# Mutating a nanobody against thioredoxin-like protein 4B

A helical tyrosine, flanked by a glutamine and a phenylalanine, was the landmark of this site on the eukaryotic thioredoxin-like protein 4B. The binder was a 116-residue nanobody. Every structure and binding outcome here came from computation rather than experiment.

Target sequence: MAYLLQALPTKAAIDSAIRETKDKVLVLRFGRCTDAVCLQMDDILARCEVELSKMATIYTVDTDTADVEIYCQYFDVSLIPSTIFFFNGQHMKVDYRTPDHTKFIGAFREKQDCIDLVEVIFRGAMHGNTLPHWRLLNGL

Starting nanobody: EVQLQASGGGLVQAGGSLRLSCAASRSNVFSHPMGWYRQAPGKQRELVASISSRGSTRYPDSVKGRFAISRDNAENTVYLQMNSLKPEDTAVYYCNTPLELFEVFWGQGTQVTVSS

Backbone model:
Amino acid sequence: MAYLLQALPTKAAIDSAIRETKDKVLVLRFGRCTDAVCLQMDDILARCEVELSKMATIYTVDTDTADVEIYCQYFDVSLIPSTIFFFNGQHMKVDYRTPDHTKFIGAFREKQDCIDLVEVIFRGAMHGNTLPHWRLLNGL
Amino acid sequence: EVQLQASGGGLVQAGGSLRLSCAASRSNVFSHPMGWYRQAPGKQRELVASISSRGSTRYPDSVKGRFAISRDNAENTVYLQMNSLKPEDTAVYYCNTPLELFEVFWGQGTQVTVSS
Repeated sequence: MAYLLQALPTKAAIDSAIRETKDKVLVLRFGRCTDAVCLQMDDILARCEVELSKMATIYTVDTDTADVEIYCQYFDVSLIPSTIFFFNGQHMKVDYRTPDHTKFIGAFREKQDCIDLVEVIFRGAMHGNTLPHWRLLNGL
Repeated sequence: EVQLQASGGGLVQAGGSLRLSCAASRSNVFSHPMGWYRQAPGKQRELVASISSRGSTRYPDSVKGRFAISRDNAENTVYLQMNSLKPEDTAVYYCNTPLELFEVFWGQGTQVTVSS
């Protein structure tokens, strides 16, 4: 049974989640629940959530909400879904063929891709990687 | 710290045009997203235009087709061209660039007053 993803409806909620999620990867999916690709992404994320519960916390963010527009500006969210990762208050960059490496754009094709990406981010962050950018596994 | 300087406001008749300028003091900010916001008395601050680091623009329906945001990389400046101005556009206009997580620099605003 798919687990329903929790939404963060305000900037304040997002700020709290970023500051207060400790020793887990915070996964924020920016988009809209009415968008077909976002629905595909959310289905995968929901299927992964229980399996990833010890290493990640997953939320959705609705980009049509005026209160969150400043984060859409900050993260340059122009395509949806865009998924952004944090660990212990730090923005985790991903080397996934985007020019700025700030986000994962689009939907995963299958559950294992999501699990693999989150595990790479989690393990790198727990080892205190000194580079500002995380290299994504080749082939994602 | 980033220093943002908004200018170009003033009094204009309805139907008129103004161009606002936003200059950033540090060169590393011109490649970042930039935005224009406005706040009328008794109202919340609202976005009126944004431009992404890649040049994509966004506008709310209330100004779409009348306002245009642009960037001049050589001048490290972002502009807001405002056409077909209405009294409802009367507000203090602010520019920003959100360079820091959790914190947003709001420069001094520039007053735009549209008379009928």

Numbering ran sequentially along each chain, without an antibody scheme. Each mutant was compared with the parent sequence, meaning the best design up to that point. The starting nanobody could not be placed reliably on the target.

## 1. S53→F + L101→V

The predicted verdict on S53→F + L101→V was reduced binding. The pair put an aromatic ring in CDR2 and shortened a CDR3 leucine. Neither parent nor mutant had a trustworthy pose, so contacts could not explain the drop.

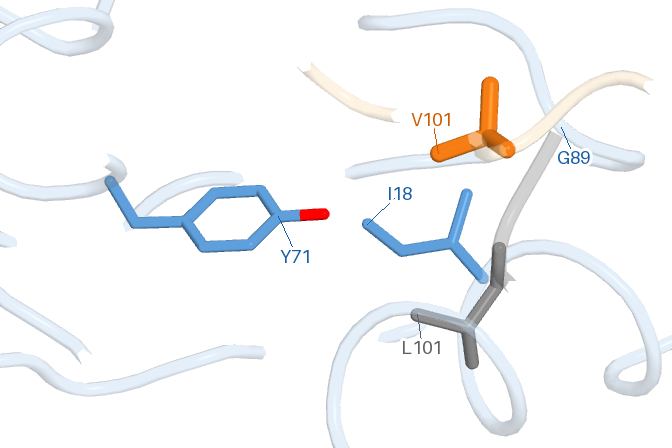
L101→V near target I18, Y71 and G89, with the old binder overlaid on the new pose; the old side chain is gray, the new one orange and target residues blue. Only one of the repeated predictions is pictured each time, with dashes for its possible hydrogen bonds; the discussion ignores those that don't recur across predictions.

## 2. E100→M + L101→M

The E100→M + L101→M mutant's predicted affinity was lower than the parent's. CDR3 lost a negative charge and gained flexible hydrophobic side chains, but the binding mode stayed unresolved and neither mutation could be singled out.

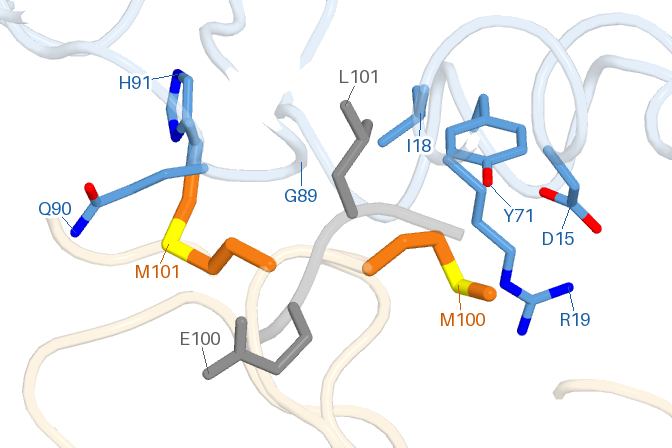
E100→M + L101→M near target D15, I18, R19 and Y71, with the old binder overlaid on the new pose.

## 3. V104→E

With V104→E, the modelled association seemed to deteriorate. An acid replaced a small hydrophobic residue late in CDR3, with no dependable pose to show why it mattered.

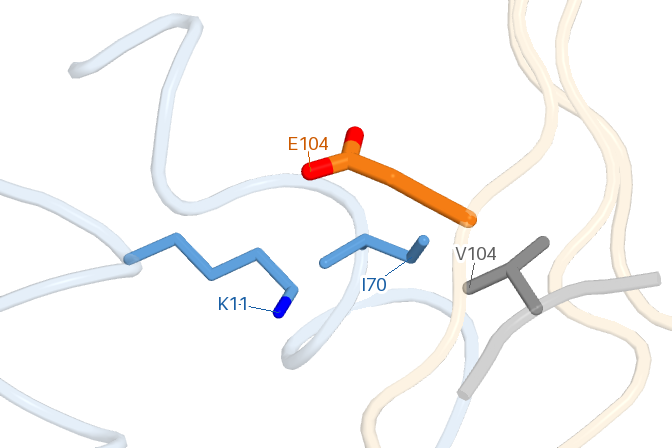
V104→E with target K11 and I70.

## 4. S50→K + N96→V

For S50→K + N96→V, the computed verdict was weaker binding. CDR2 gained a long, positive side chain and CDR3 lost a polar amide. The placement was again too uncertain to interpret, and the starting sequence remained the parent.

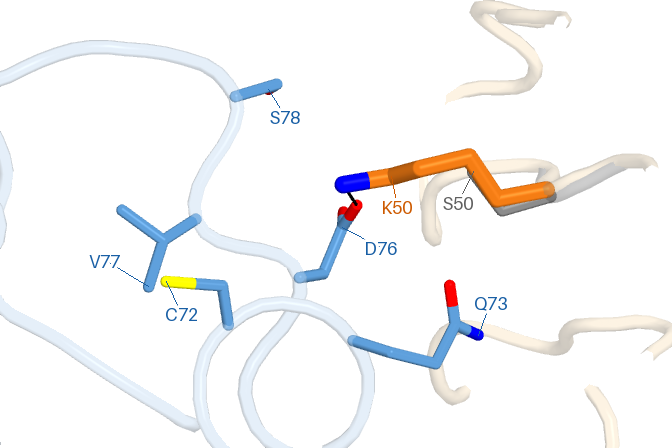
S50→K near target Q73, D76 and V77, with the old binder overlaid on the new pose.

## 5. P98→L

Predicted affinity for P98→L came out higher than the parent's. A credible pose emerged, with the new CDR3 leucine resting against target I70, Q73 and Y74. Leucine probably supplied hydrophobic surface that suited this helix, although removing proline may also have freed the loop's backbone. The mutation was carried forward.

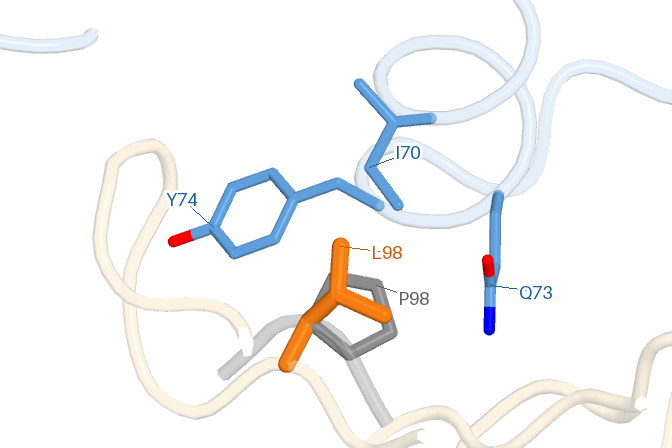
P98→L with target I70, Q73 and Y74.

## 6. S50→L

With S50→L, the predicted association deteriorated sharply. The parent's CDR2 serine had lain against target Q73, whereas the mutant had no reliable pose. A bulky hydrophobic group may have been a poor match for this close, polar contact.

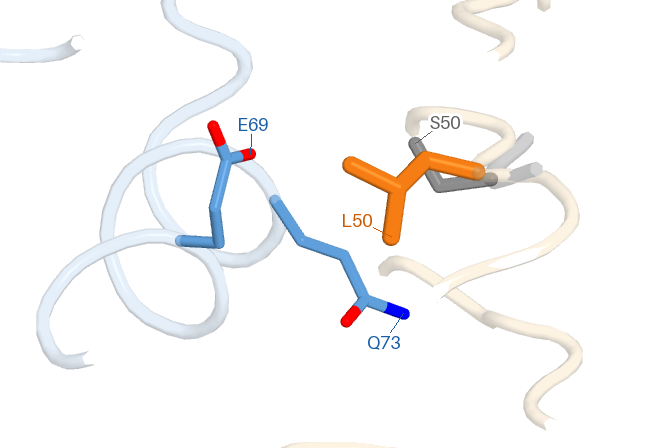
S50→L with target E69 and Q73.

## 7. L99→V + F102→M

The verdict on L99→V + F102→M was a large gain in predicted binding. In CDR3, L99 had only grazed target Y74, and V99 made no persistent contact. F102 had lain against target D15, I18 and R19. M102 kept D15 and I18 and added hydrogen bonds from its backbone to target K11 and Y71.

Elsewhere, CDR1's P33 settled against target I70, Q73 and Y74. Binder Y37 lost its hydrogen bond to target Q73, S52 left target D76, and R58 let go of the target's V77 backbone. Flexible methionine may have let the loop seat better, but the mutations were not tested separately. Both entered the parent sequence.

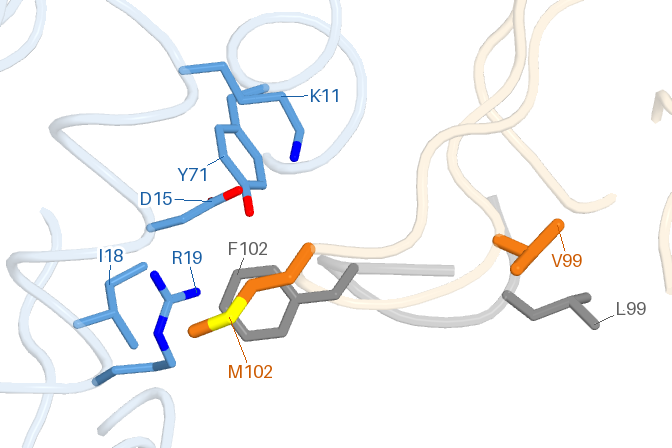
L99→V + F102→M with target K11, D15, I18, R19 and Y71.

## 8. L98→G

The L98→G mutant's computed affinity was far below the parent's. Leucine had nestled against target I70, Y71 and Y74, and with glycine the pose became uncertain. Since both proline and glycine fared worse, this patch probably needed a substantial hydrophobic side chain.

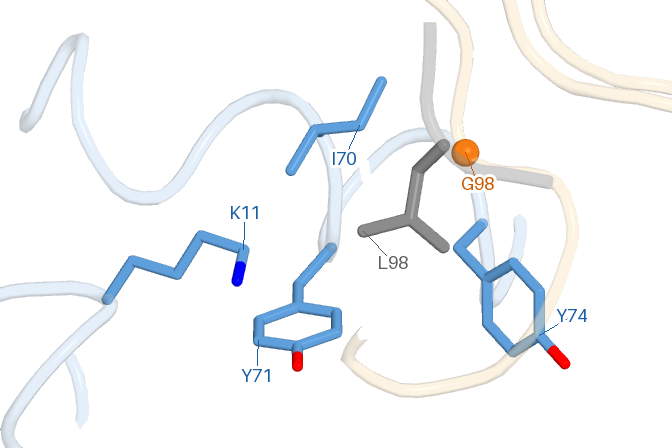
L98→G with target K11, I70, Y71 and Y74.

## 9. R54→Y

With R54→Y, the modelled association seemed to weaken. The CDR2 arginine had formed salt bridges with target D76 and D100, while tyrosine merely leaned on target P99 and D100.

The pose also shifted. Binder Y37 engaged target Q73 and S52 met target D76, but P33 left target I70 and Q73, and S50 lost a hydrogen bond to target E69. A neutral ring apparently could not replace a positive charge beside these acids.

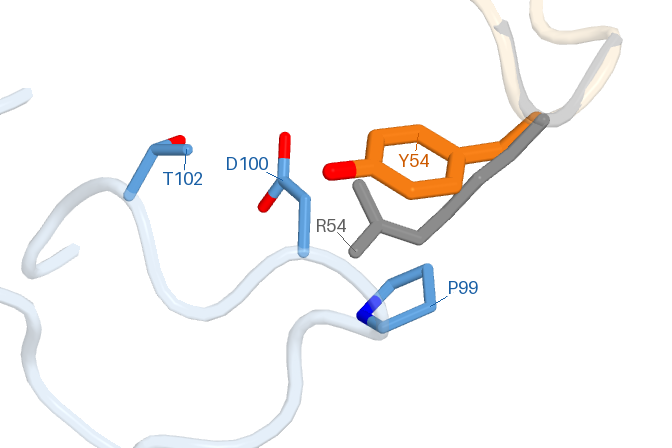
R54→Y near target P99, D100 and T102, with the old binder overlaid on the new pose.

## 10. M102→V

The predicted verdict on M102→V was much weaker binding. Methionine had touched target D15 and I18 while its backbone bonded to K11 and Y71. Valine gave no convincing pose, perhaps because its short, branched side chain lacked the reach or constrained the loop.

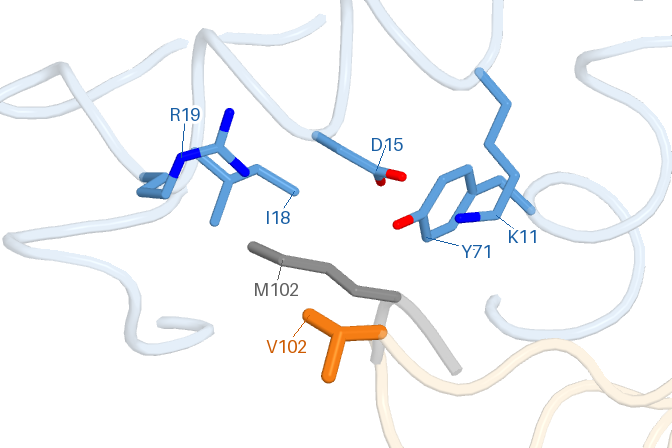
M102→V with target K11, D15, I18, R19 and Y71.

## 11. S56→N

The S56→N mutant's predicted affinity exceeded the parent's. This CDR2 position kept its backbone hydrogen bond to target Q73 and added a side-chain bond to target D76. Binder N96 also came against target I70. The longer amide plausibly reached a carboxylate that serine could not, and N56 was kept.

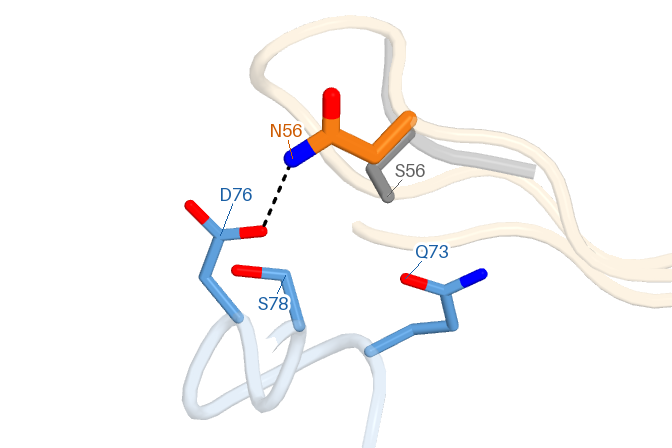
S56→N with target Q73, D76 and S78.

## 12. M102→W

With M102→W, the computed association fell off steeply. Tryptophan still contacted target D15 and I18, but lost R19 and the backbone hydrogen bonds to target K11 and Y71. Binder Y37 and N96 gained hydrogen bonds to target Q73, and S52 met target D76, while P33 left target I70 and S50 left target E69.

The rigid ring probably disturbed how the whole nanobody sat. Taken with phenylalanine and valine, it suggested that this position preferred a long, flexible side chain.

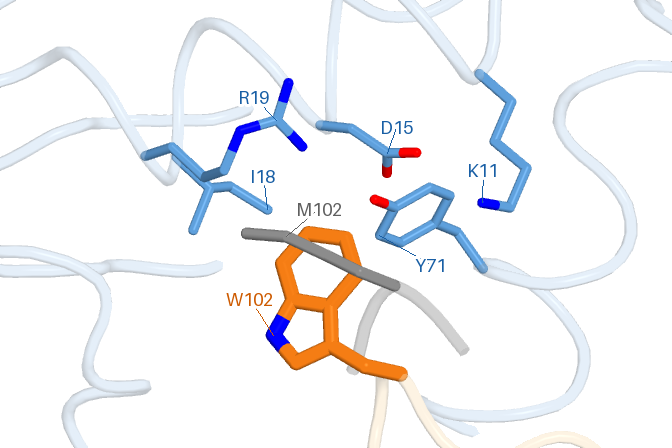
M102→W with target K11, D15, I18, R19 and Y71.

## 13. S50→A

For S50→A, the verdict was a large loss of predicted binding. Serine had hydrogen-bonded to target E69 and Q73, and alanine touched them without bonding. Binder N56 also lost its backbone bond to target Q73, R58 its bond to the target's T63 backbone, and N96 its contact with target I70.

Small size alone was therefore insufficient. The hydroxyl, which leucine also lacked, appeared to hold CDR2 in position.

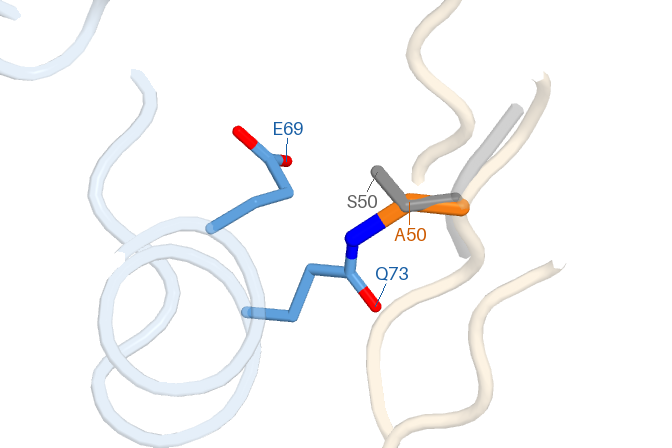
S50→A with target E69 and Q73.

## 14. R58→E

Modelled affinity for R58→E was much lower than the parent's. This CDR2 arginine had made a salt bridge with target E69 and a hydrogen bond to the target's T63 backbone. Glutamate left no dependable pose, probably because it removed the donor and brought like charges together.

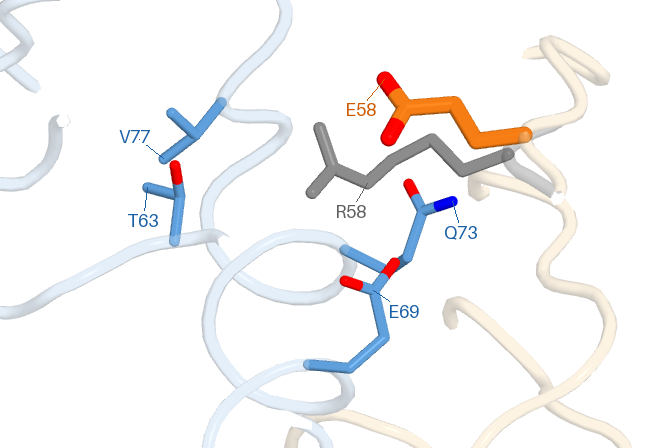
R58→E with target T63, E69, Q73 and V77, the mutant overlaid on the earlier design's pose.

## 15. V104→E

With V104→E on this parent, the predicted association seemed to improve, and the mutation was kept. Both valine and glutamate lay against target K11, while binder M102 lost its backbone bond to that lysine. Charge attraction may have helped, but no salt bridge appeared, so the contacts did not explain the gain. The same mutation had lowered predicted binding in the starting sequence, so its value evidently depended on the rest of the binder.

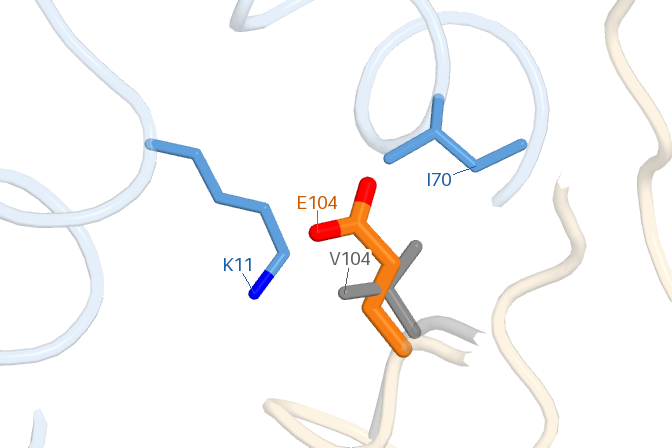
V104→E with target K11 and I70.

## The best design and what the target wanted

The best design carried S56→N + P98→L + L99→V + F102→M + V104→E. It had a confidently modelled interface and far better predicted binding than the start.

Final nanobody: EVQLQASGGGLVQAGGSLRLSCAASRSNVFSHPMGWYRQAPGKQRELVASISSRGNTRYPDSVKGRFAISRDNAENTVYLQMNSLKPEDTAVYYCNTLVELMEEFWGQGTQVTVSS

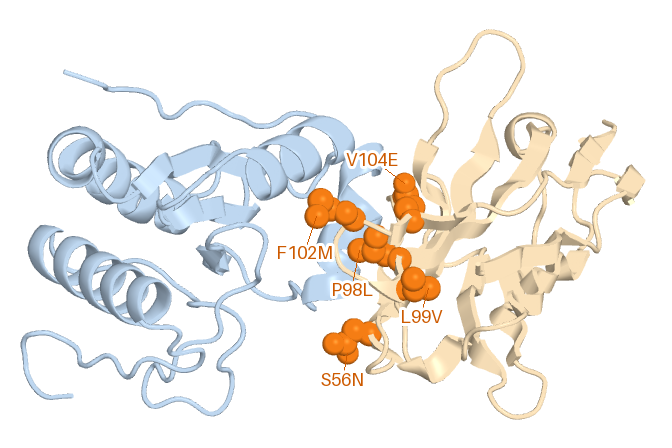
The whole final complex, with the target pale blue, the binder pale orange and side chains that differ from the start as orange spheres.

The predictions favored hydrophobic cover over target I70, Y71 and Y74, centered on binder L98 and supported by P33. Binder L101 reached target I18, Y71 and F86, though it was never mutated alone. Flexible M102 suited target D15, I18 and R19, and glutamate at 104 was preferred beside target K11 once the other mutations were present.

In CDR2, the predictions favored hydrogen-bond donors and positive charge: a small hydroxyl at 50 for target E69 and Q73, arginine at 54 and an amide at 56 for target D76, and arginine at 58 for target E69. They argued against glycine or proline at 98, short branched or bulky aromatic residues at 102, nonpolar replacements at 50, and trading away either arginine's charge.